A tryptophan on a helix is the most distinctive residue of this site on ribonuclease H from Mycobacteriales, offering a broad aromatic surface alongside loops rich in polar groups. The binder is a 70-residue minibinder. All structures and changes in binding described here are computed, not measured.

Target sequence: MSELIVVYTDGACHGNPGPGGWGAVVRFVDGEETQLYGGESATTNNRMELTAAIMALEAITSGSPVQLWTDSQYVRSGITSWIAGWKRNGWRTAARQPVKNADLWQRLDAAATTLTVDWRWIKGHAGHEGNELADALATRGAIEHGGSPRRQNGEGFRRPAGGARRGRRGVRRHAGS

Starting design: NPEDALISPEEAREYLESVRDRLRRMEARGERPDPAAVRRLERLERELRAGPTPDVLAEIAVFFQEVDLQ

The two are predicted to dock like this:
């Protein structure tokens, strides 16, 4: 049985502004898999990519190390290059403007800091089965929220019960805003 | 301080190509990107080709952080 929790994330957005969705697949060390998704009626791809990672990490309460797979260069660059500087300067860019999406970046940083995360960066998700599944979940989230008001509250059990021991329902918050 | 522009010329090219690809997808869907973002991208592409100075690299990093295209 793997000692590693494996996470696959993806974001999707259909328009500008337009419906967007996020998807995450969490494969726990006991072999259980949790599939998470959600969406917003008006958002961006970058916000959905961030939200997917946030919701996946917030669903994890065990001390097991996490391997997270994403094709988002925006997430990659923030994690590897930008966050350290932003934390030092109060979340401002080099031009002294507030960091765009600071709300989500701060949330991602908080979630990741409580865990041991090995970030895996891929170019596109063709041939990456877990990321293809996360893409399908993100697409579903975008469609469901783009065609409906935000009343799919009872459908929150789309967050599979397998991750229920974490108890986090943050996915109902639709983008981590 | 040049330390704020820590990206390499290769990373800068990747950033600008990522933005260009997103613009192309928007246009393929019949959407119009913000014209100011398009002009800024075109200028930064020219400047990077002309020479990857620290100021150009820093500006590209800021642009990529701030642009929120689809």
């Amino acid at each position: 049985m793997s000692e590693l929790i494996v996470v696959y994330t993806d974001g999707a957005c259909h328009g500008n502004p337009g419906p967007g969705g996020w998807g995450a697949v969490v494969r726990f060390v006991d072999g259980e898999e949790t599939q998470l998704y959600g969406g917003e009626s008006a958002t961006t791809n970058n916000r959905m990519e961030l939200t997917a990672a946030i919701m996946a990490l917030e669903a994890i309460t065990s001390g097991s190390p996490v391997q997270l797979w994403t094709d988002s260069q925006y997430v990659r660059s923030g994690i590897t290059s930008w966050i350290a500087g932003w934390k030092r300067n109060g979340w401002r860019t080099a031009a002294r403007q507030p960091v765009k999406n600071a709300d989500l970046w701060q949330r991602l940083d908080a979630a990741a800091t409580t865990l041991t995360v090995d970030w895996r960066w891929i170019k596109g998700h063709a041939g990456h089965e877990g990321n293809e599944l996360a893409d399908a979940l993100a697409t579903r989230g975008a469609i469901e929220h783009g065609g409906s008001p935000r009343r799919q509250n009872g459908e929150g059990f789309r967050r599979p019960a397998g991750g229920a021991r974490r108890g986090r329902r943050g996915v109902r918050r639709h983008a981590g805003s | 301080n040049p330390e704020d522009a820590l990206i390499s010329p290769e990373e800068a090219r990747e950033y600008l190509e990522s933005v260009r690809d997103r613009l192309r997808r928007m246009e393929a869907r019949g959407e119009r990107p913000d014209p100011a973002a398009v002009r800024r991208l075109e200028r930064l592409e020219r400047e990077l080709r002309a020479g990857p100075t620290p100021d150009v690299l820093a500006e590209i990093a800021v642009f990529f952080q701030e642009v929120d295209l689809q």

That tryptophan is the target's W82, and the binder's Y15, F64 and Q65 all rest against it. Each design is compared with the reference, the best design so far, beginning with the starting sequence.

## Design 1: position 70

The mutation is Q to N at position 70, the binder's last residue, which only grazes the target's N16. The design comes out ahead in the prediction and becomes the reference. N70 lies against the target's C13 and G15 and hydrogen-bonds to the backbone of G15 and N45, while binder V67 gains a backbone hydrogen bond to target N46. Shorter by one methylene, asparagine probably holds its amide at a better distance from these loops.

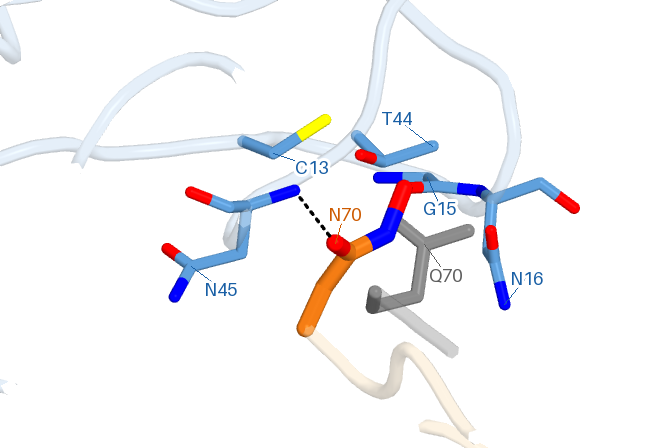
Q to N at position 70, with the old side chain gray, the new one orange, and target C13, G15, N16 and N45 blue. Dashes in these pictures mark polar contacts in a single prediction; the discussion ignores those that don't recur across predictions.

## Design 2: position 61

A to K at position 61 replaces a third-helix residue with no lasting target contact. The predicted effect is positive, and K61 is kept. The lysine merely brushes target W82, while binder R22 gains a hydrogen bond to target N46. These contacts do not clearly explain the gain.

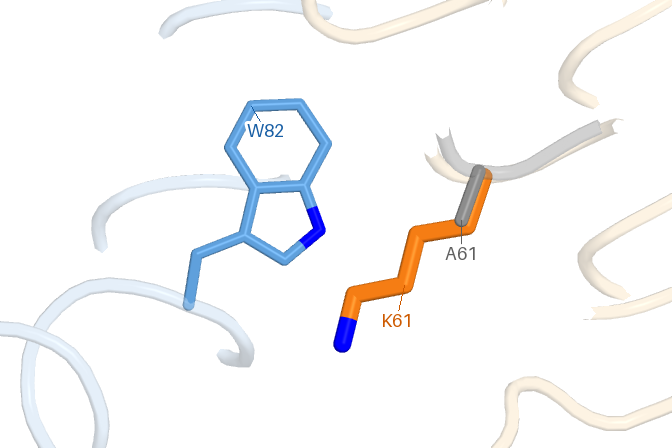
A to K at position 61, beside target W82.

## Design 3: position 68

D to P at position 68 alters a loop residue that sits against target T44 and hydrogen-bonds through its backbone to target N16. The design ranks far worse. The binder cannot be placed reliably, perhaps because proline removes the charge and constrains the backbone.

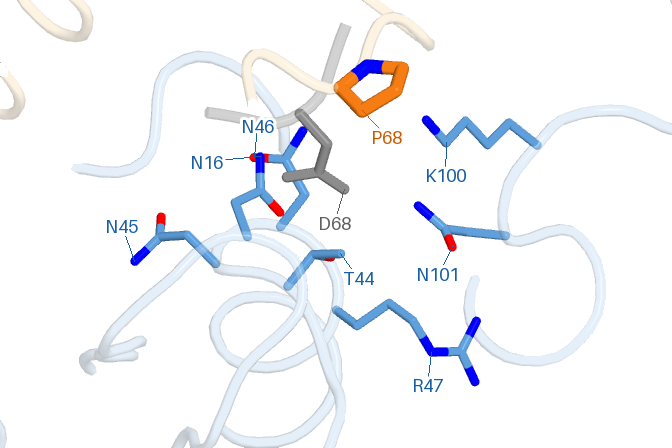
D to P at position 68, overlaid on the reference pose near target N16, T44 and K100.

## Design 4: positions 22, 66 and 70

This design combines R to Q at position 22, E to L at position 66 and N to Q at position 70. In the reference, R22 hydrogen-bonds to target N46, the E66 backbone bonds to target K100, and N70 meets target C13 and G15. The combination is predicted to be strongly deleterious. Q22 loses contact, L66 keeps the backbone bond, and Q70 shifts to target N16 and T44. Undoing design 1 plausibly contributes, although no mutation is isolated here.

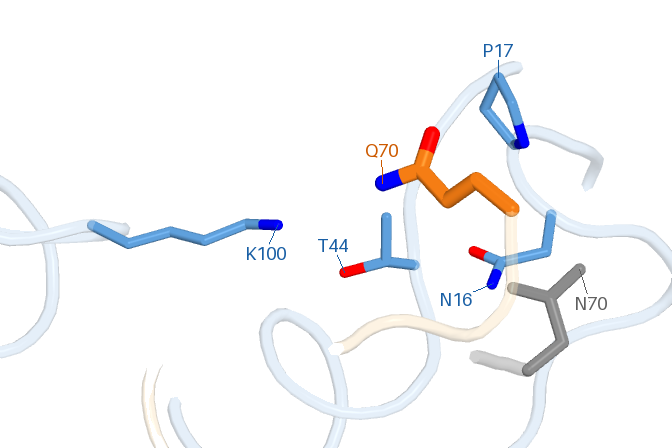
N to Q at position 70, with the reference overlaid on the new pose near target N16 and T44.

## Design 5: positions 1, 22 and 68

The mutations are N to Q at position 1, R to H at position 22 and D to L at position 68. N1 has no stable partner, R22 bonds to target N46, and D68 meets target N16 and T44. The design falls far behind in the prediction. No dependable binding geometry emerges, so contacts cannot tell the three effects apart.

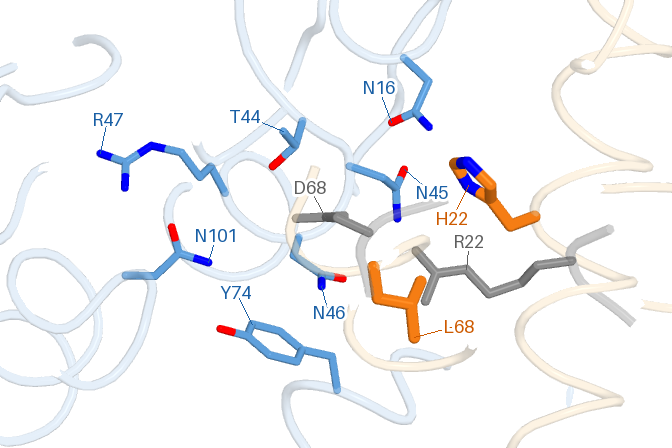
D to L at position 68 and R to H at position 22, with target N16, T44 and N46.

## Design 6: position 68

D to L at position 68 now comes alone, replacing the aspartate beside target N16 and T44. It is predicted to impair binding severely, and the binder's placement is again uncertain. This mutation could therefore account for design 5 by itself. A hydrophobic side chain probably suits these polar surroundings poorly.

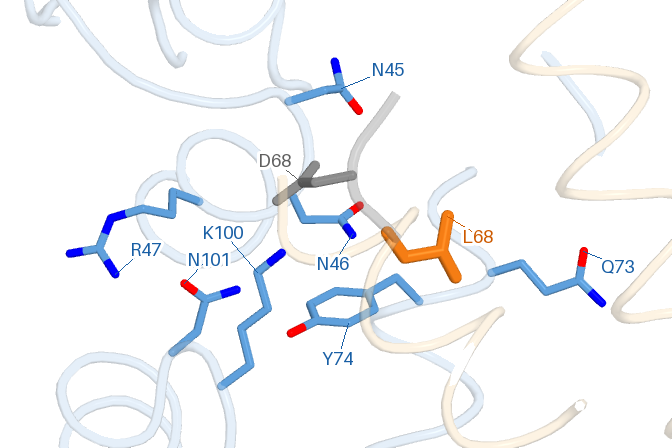
D to L at position 68, overlaid on the reference pose near target N45, N46, R47 and K100.

## Design 7: position 68

D to N at position 68 swaps the carboxylate lying against target T44 for an amide. The predicted effect is strongly negative, with no reliable pose. Asparagine keeps nearly the same size and shape, so the likeliest missing feature is the negative charge, which proline and leucine also lack. The target's nearby R47 and K100 could favor an acid here.

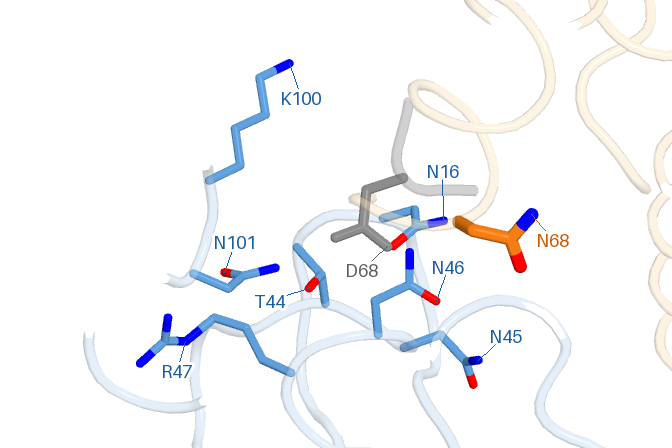
D to N at position 68, with target N16, T44, R47 and K100.

## Design 8: position 65

Q to D at position 65 changes a third-helix residue that leans on target W82. The design ranks far worse, and its position on the target is unresolved. Aspartate is shorter, charged and less comfortable in a helix, any of which could weaken packing against the indole ring.

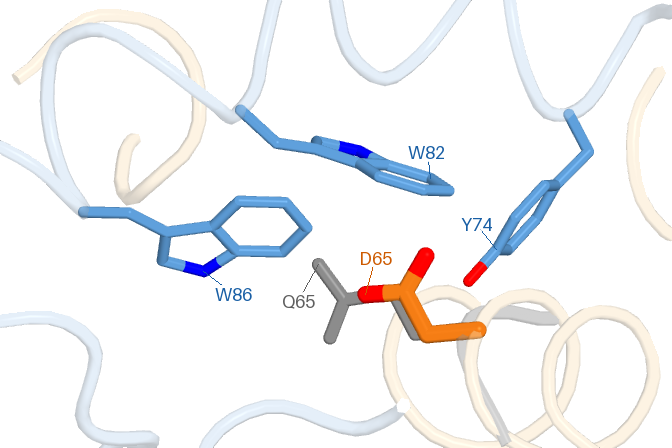
Q to D at position 65, overlaid on the reference pose near target Y74, W82 and W86.

## Design 9: position 18

S to L at position 18 replaces a first-helix serine that hydrogen-bonds to target Q73. The mutation is predicted to be highly deleterious. Leucine still touches Q73 but makes no hydrogen bond, suggesting that a small polar residue fits this spot better.

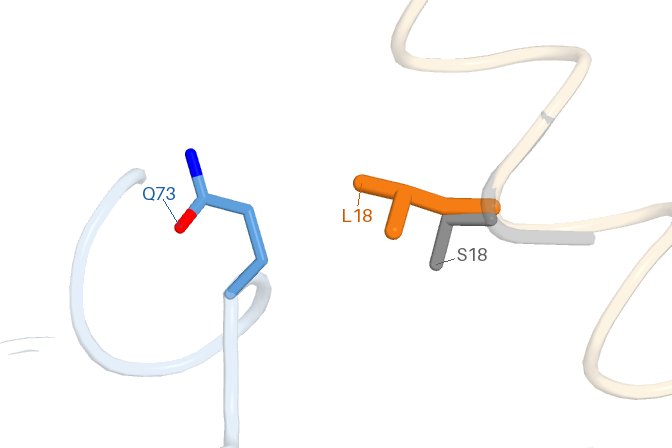
S to L at position 18, beside target Q73.

## Design 10: positions 1, 11 and 23

Here the mutations are N to F at position 1, E to T at position 11 and L to A at position 23. Of the old residues, only E11 reaches the target, skimming S81. The design comes out far ahead in the prediction, and all three mutations enter the reference.

F1 rests on target R88, while T11 and A23 make no persistent contact. Binder E3 now meets target A84, and R22 loses its bond to target N46. N70 gives up its packing against target C13 and G15 and gains a backbone-to-backbone bond with N45. An aromatic ring against arginine may provide a new anchor, but the credit belongs to the set.

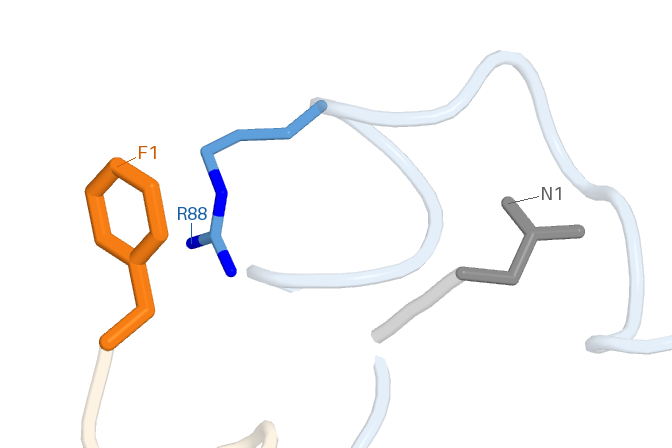
N to F at position 1, with the earlier binder overlaid on the new pose beside target R88.

## Design 11: positions 1, 31 and 66

F to W at position 1 accompanies E to N at position 31 and E to I at position 66. F1 lies on target R88, E31 grazes target C13 and H14, and E66 contacts target K100. The predicted effect is large and negative. W1 and I66 keep their predecessors' partners, and N31 brushes target G15. Elsewhere, binder E3 leaves target A84, D4 loses a salt bridge to target R88, and V67 loses its bond to target N46. The cost may lie in these indirect losses.

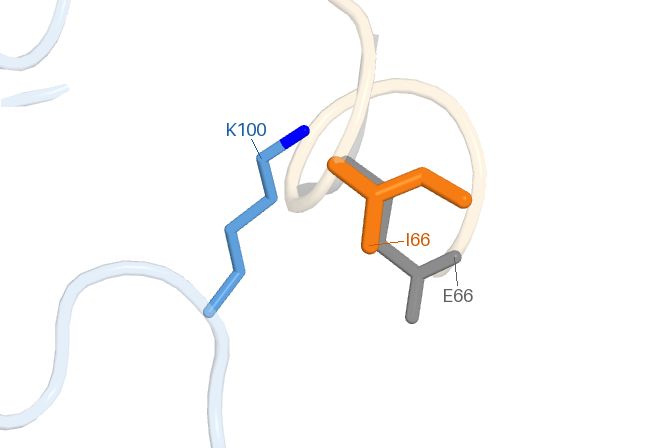
E to I at position 66, beside target K100.

## Design 12: positions 1, 31 and 66

The mutations are F to W at position 1, E to Y at position 31 and E to Q at position 66, again facing target R88, the C13–H14 stretch and K100. The design ranks worse. W1 now scarcely reaches R88, but Y31 engages target H14 and G15, and Q66 adds target T93 and P98. Meanwhile, binder V67, D68 and N70 lose hydrogen bonds to target N46, N16 and C13, respectively. The added contacts apparently fail to make up for those lost.

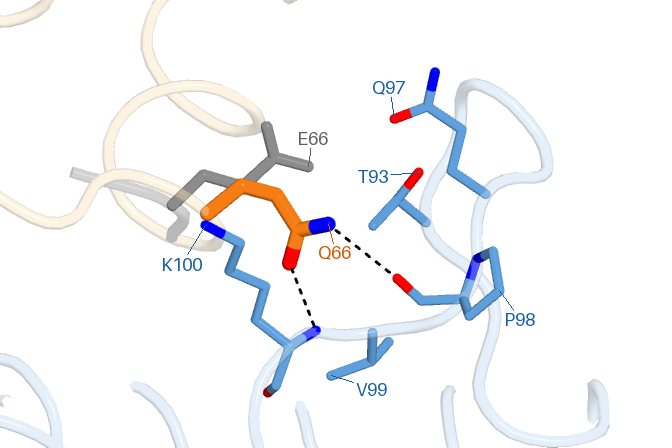
E to Q at position 66, with target T93, P98 and K100.

## Design 13: position 31

E to N at position 31 is the sole mutation, at a loop residue lightly touching target C13 and H14. It is predicted to impair binding. N31 stays marginal, near target H14 and G15, yet the binder's tail loses the same hydrogen bonds as in design 12. Position 31 may thus influence how the tail sits.

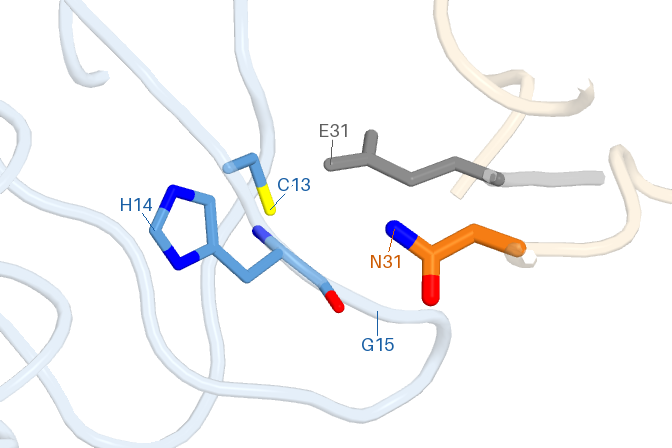
E to N at position 31, with target C13, H14 and G15.

## Design 14: position 70

N to Q at position 70 lengthens a residue that now hydrogen-bonds to the backbone of target C13 and N45. This design lands far behind in the prediction. Q70 moves to target N16, and binder D68 loses its own bond to that residue. As in design 1, the shorter amide seems to keep the tail in register.

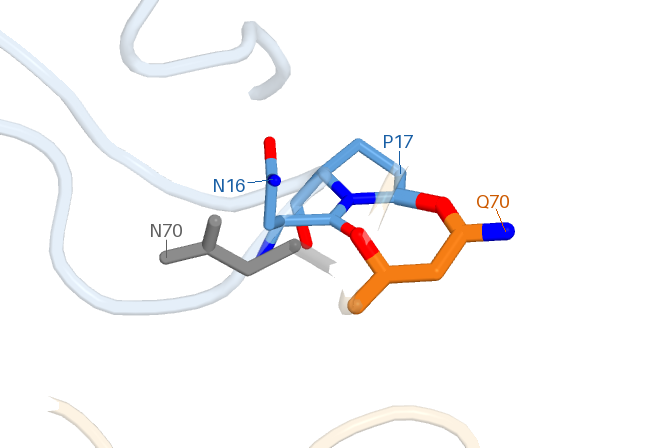
N to Q at position 70, with the reference overlaid on the new pose near target N16 and P17.

## Design 15: position 68

D to P at position 68 recurs in the current reference, where the aspartate contacts target N16 and T44 and forms a salt bridge with K100. The design ranks far worse. Proline retains the backbone bond to N16 but loses the T44 contact and the salt bridge, and neighboring V67 and N70 lose hydrogen bonds too. This supports the inference that the acidic side chain matters.

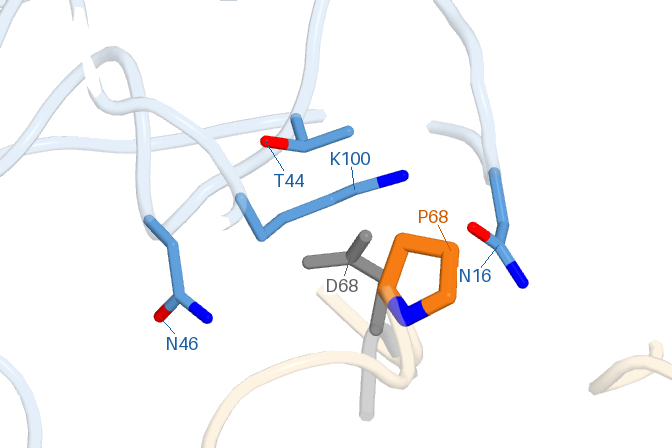
D to P at position 68, with target N16, T44, N46 and K100.

## Design 16: positions 34, 65 and 66

D to H at position 34 joins Q to S at position 65 and E to H at position 66. D34 skims target N16, Q65 lies against target W82 and W86, and E66 meets target K100. Together they are predicted to be strongly deleterious. No trustworthy pose results. Shortening Q65 is a plausible cause, as in design 8, but it is not isolated.

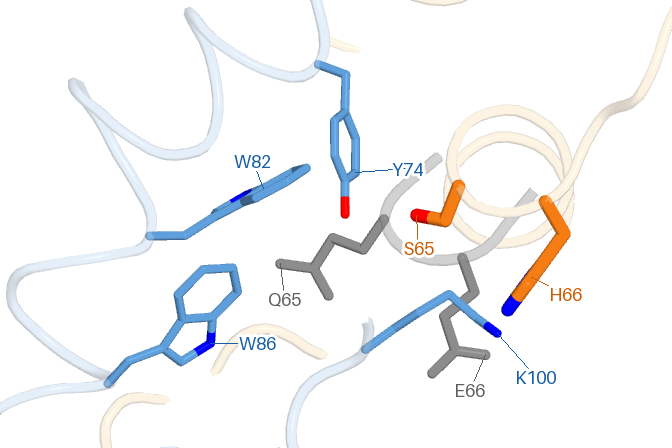
Q to S at position 65 and E to H at position 66, with target W82, W86 and K100.

## What the target favors

Design 10 is the best overall and ranks far better than the start, carrying F1, T11, A23, K61 and N70.

Final design: FPEDALISPETAREYLESVRDRARRMEARGERPDPAAVRRLERLERELRAGPTPDVLAEIKVFFQEVDLN

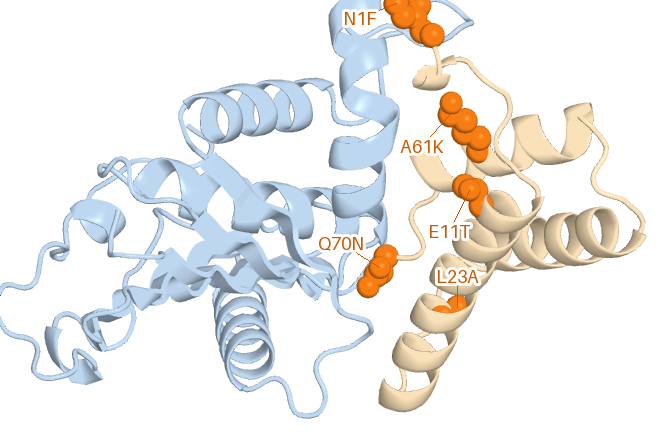
The final complex, with the target pale blue, the binder pale orange and the side chains that differ from the start as orange spheres.

The predictions favor a polar tail fitted closely to the target's loops. Binder position 68 needs aspartate, against target T44 and K100, and position 70 prefers asparagine, by target C13 and N45. The backbones of binder E66 and V67 add bonds to target K100 and N46.

On the target's helices, the predictions favor a long, neutral glutamine at binder position 65 against W82 and W86, and a small serine at position 18 beside Q73. The binder's aromatic Y15 and F64 also cover W82, though neither is varied. Binder F1, E3 and D4 surround target R88 with a ring and acidic groups, although their separate contributions are untested.

The choices to avoid, by these predictions, are proline, leucine or asparagine at 68, glutamine at 70, aspartate at 65, leucine at 18 and asparagine at 31, along with new contacts that come at the expense of the tail's hydrogen bonds.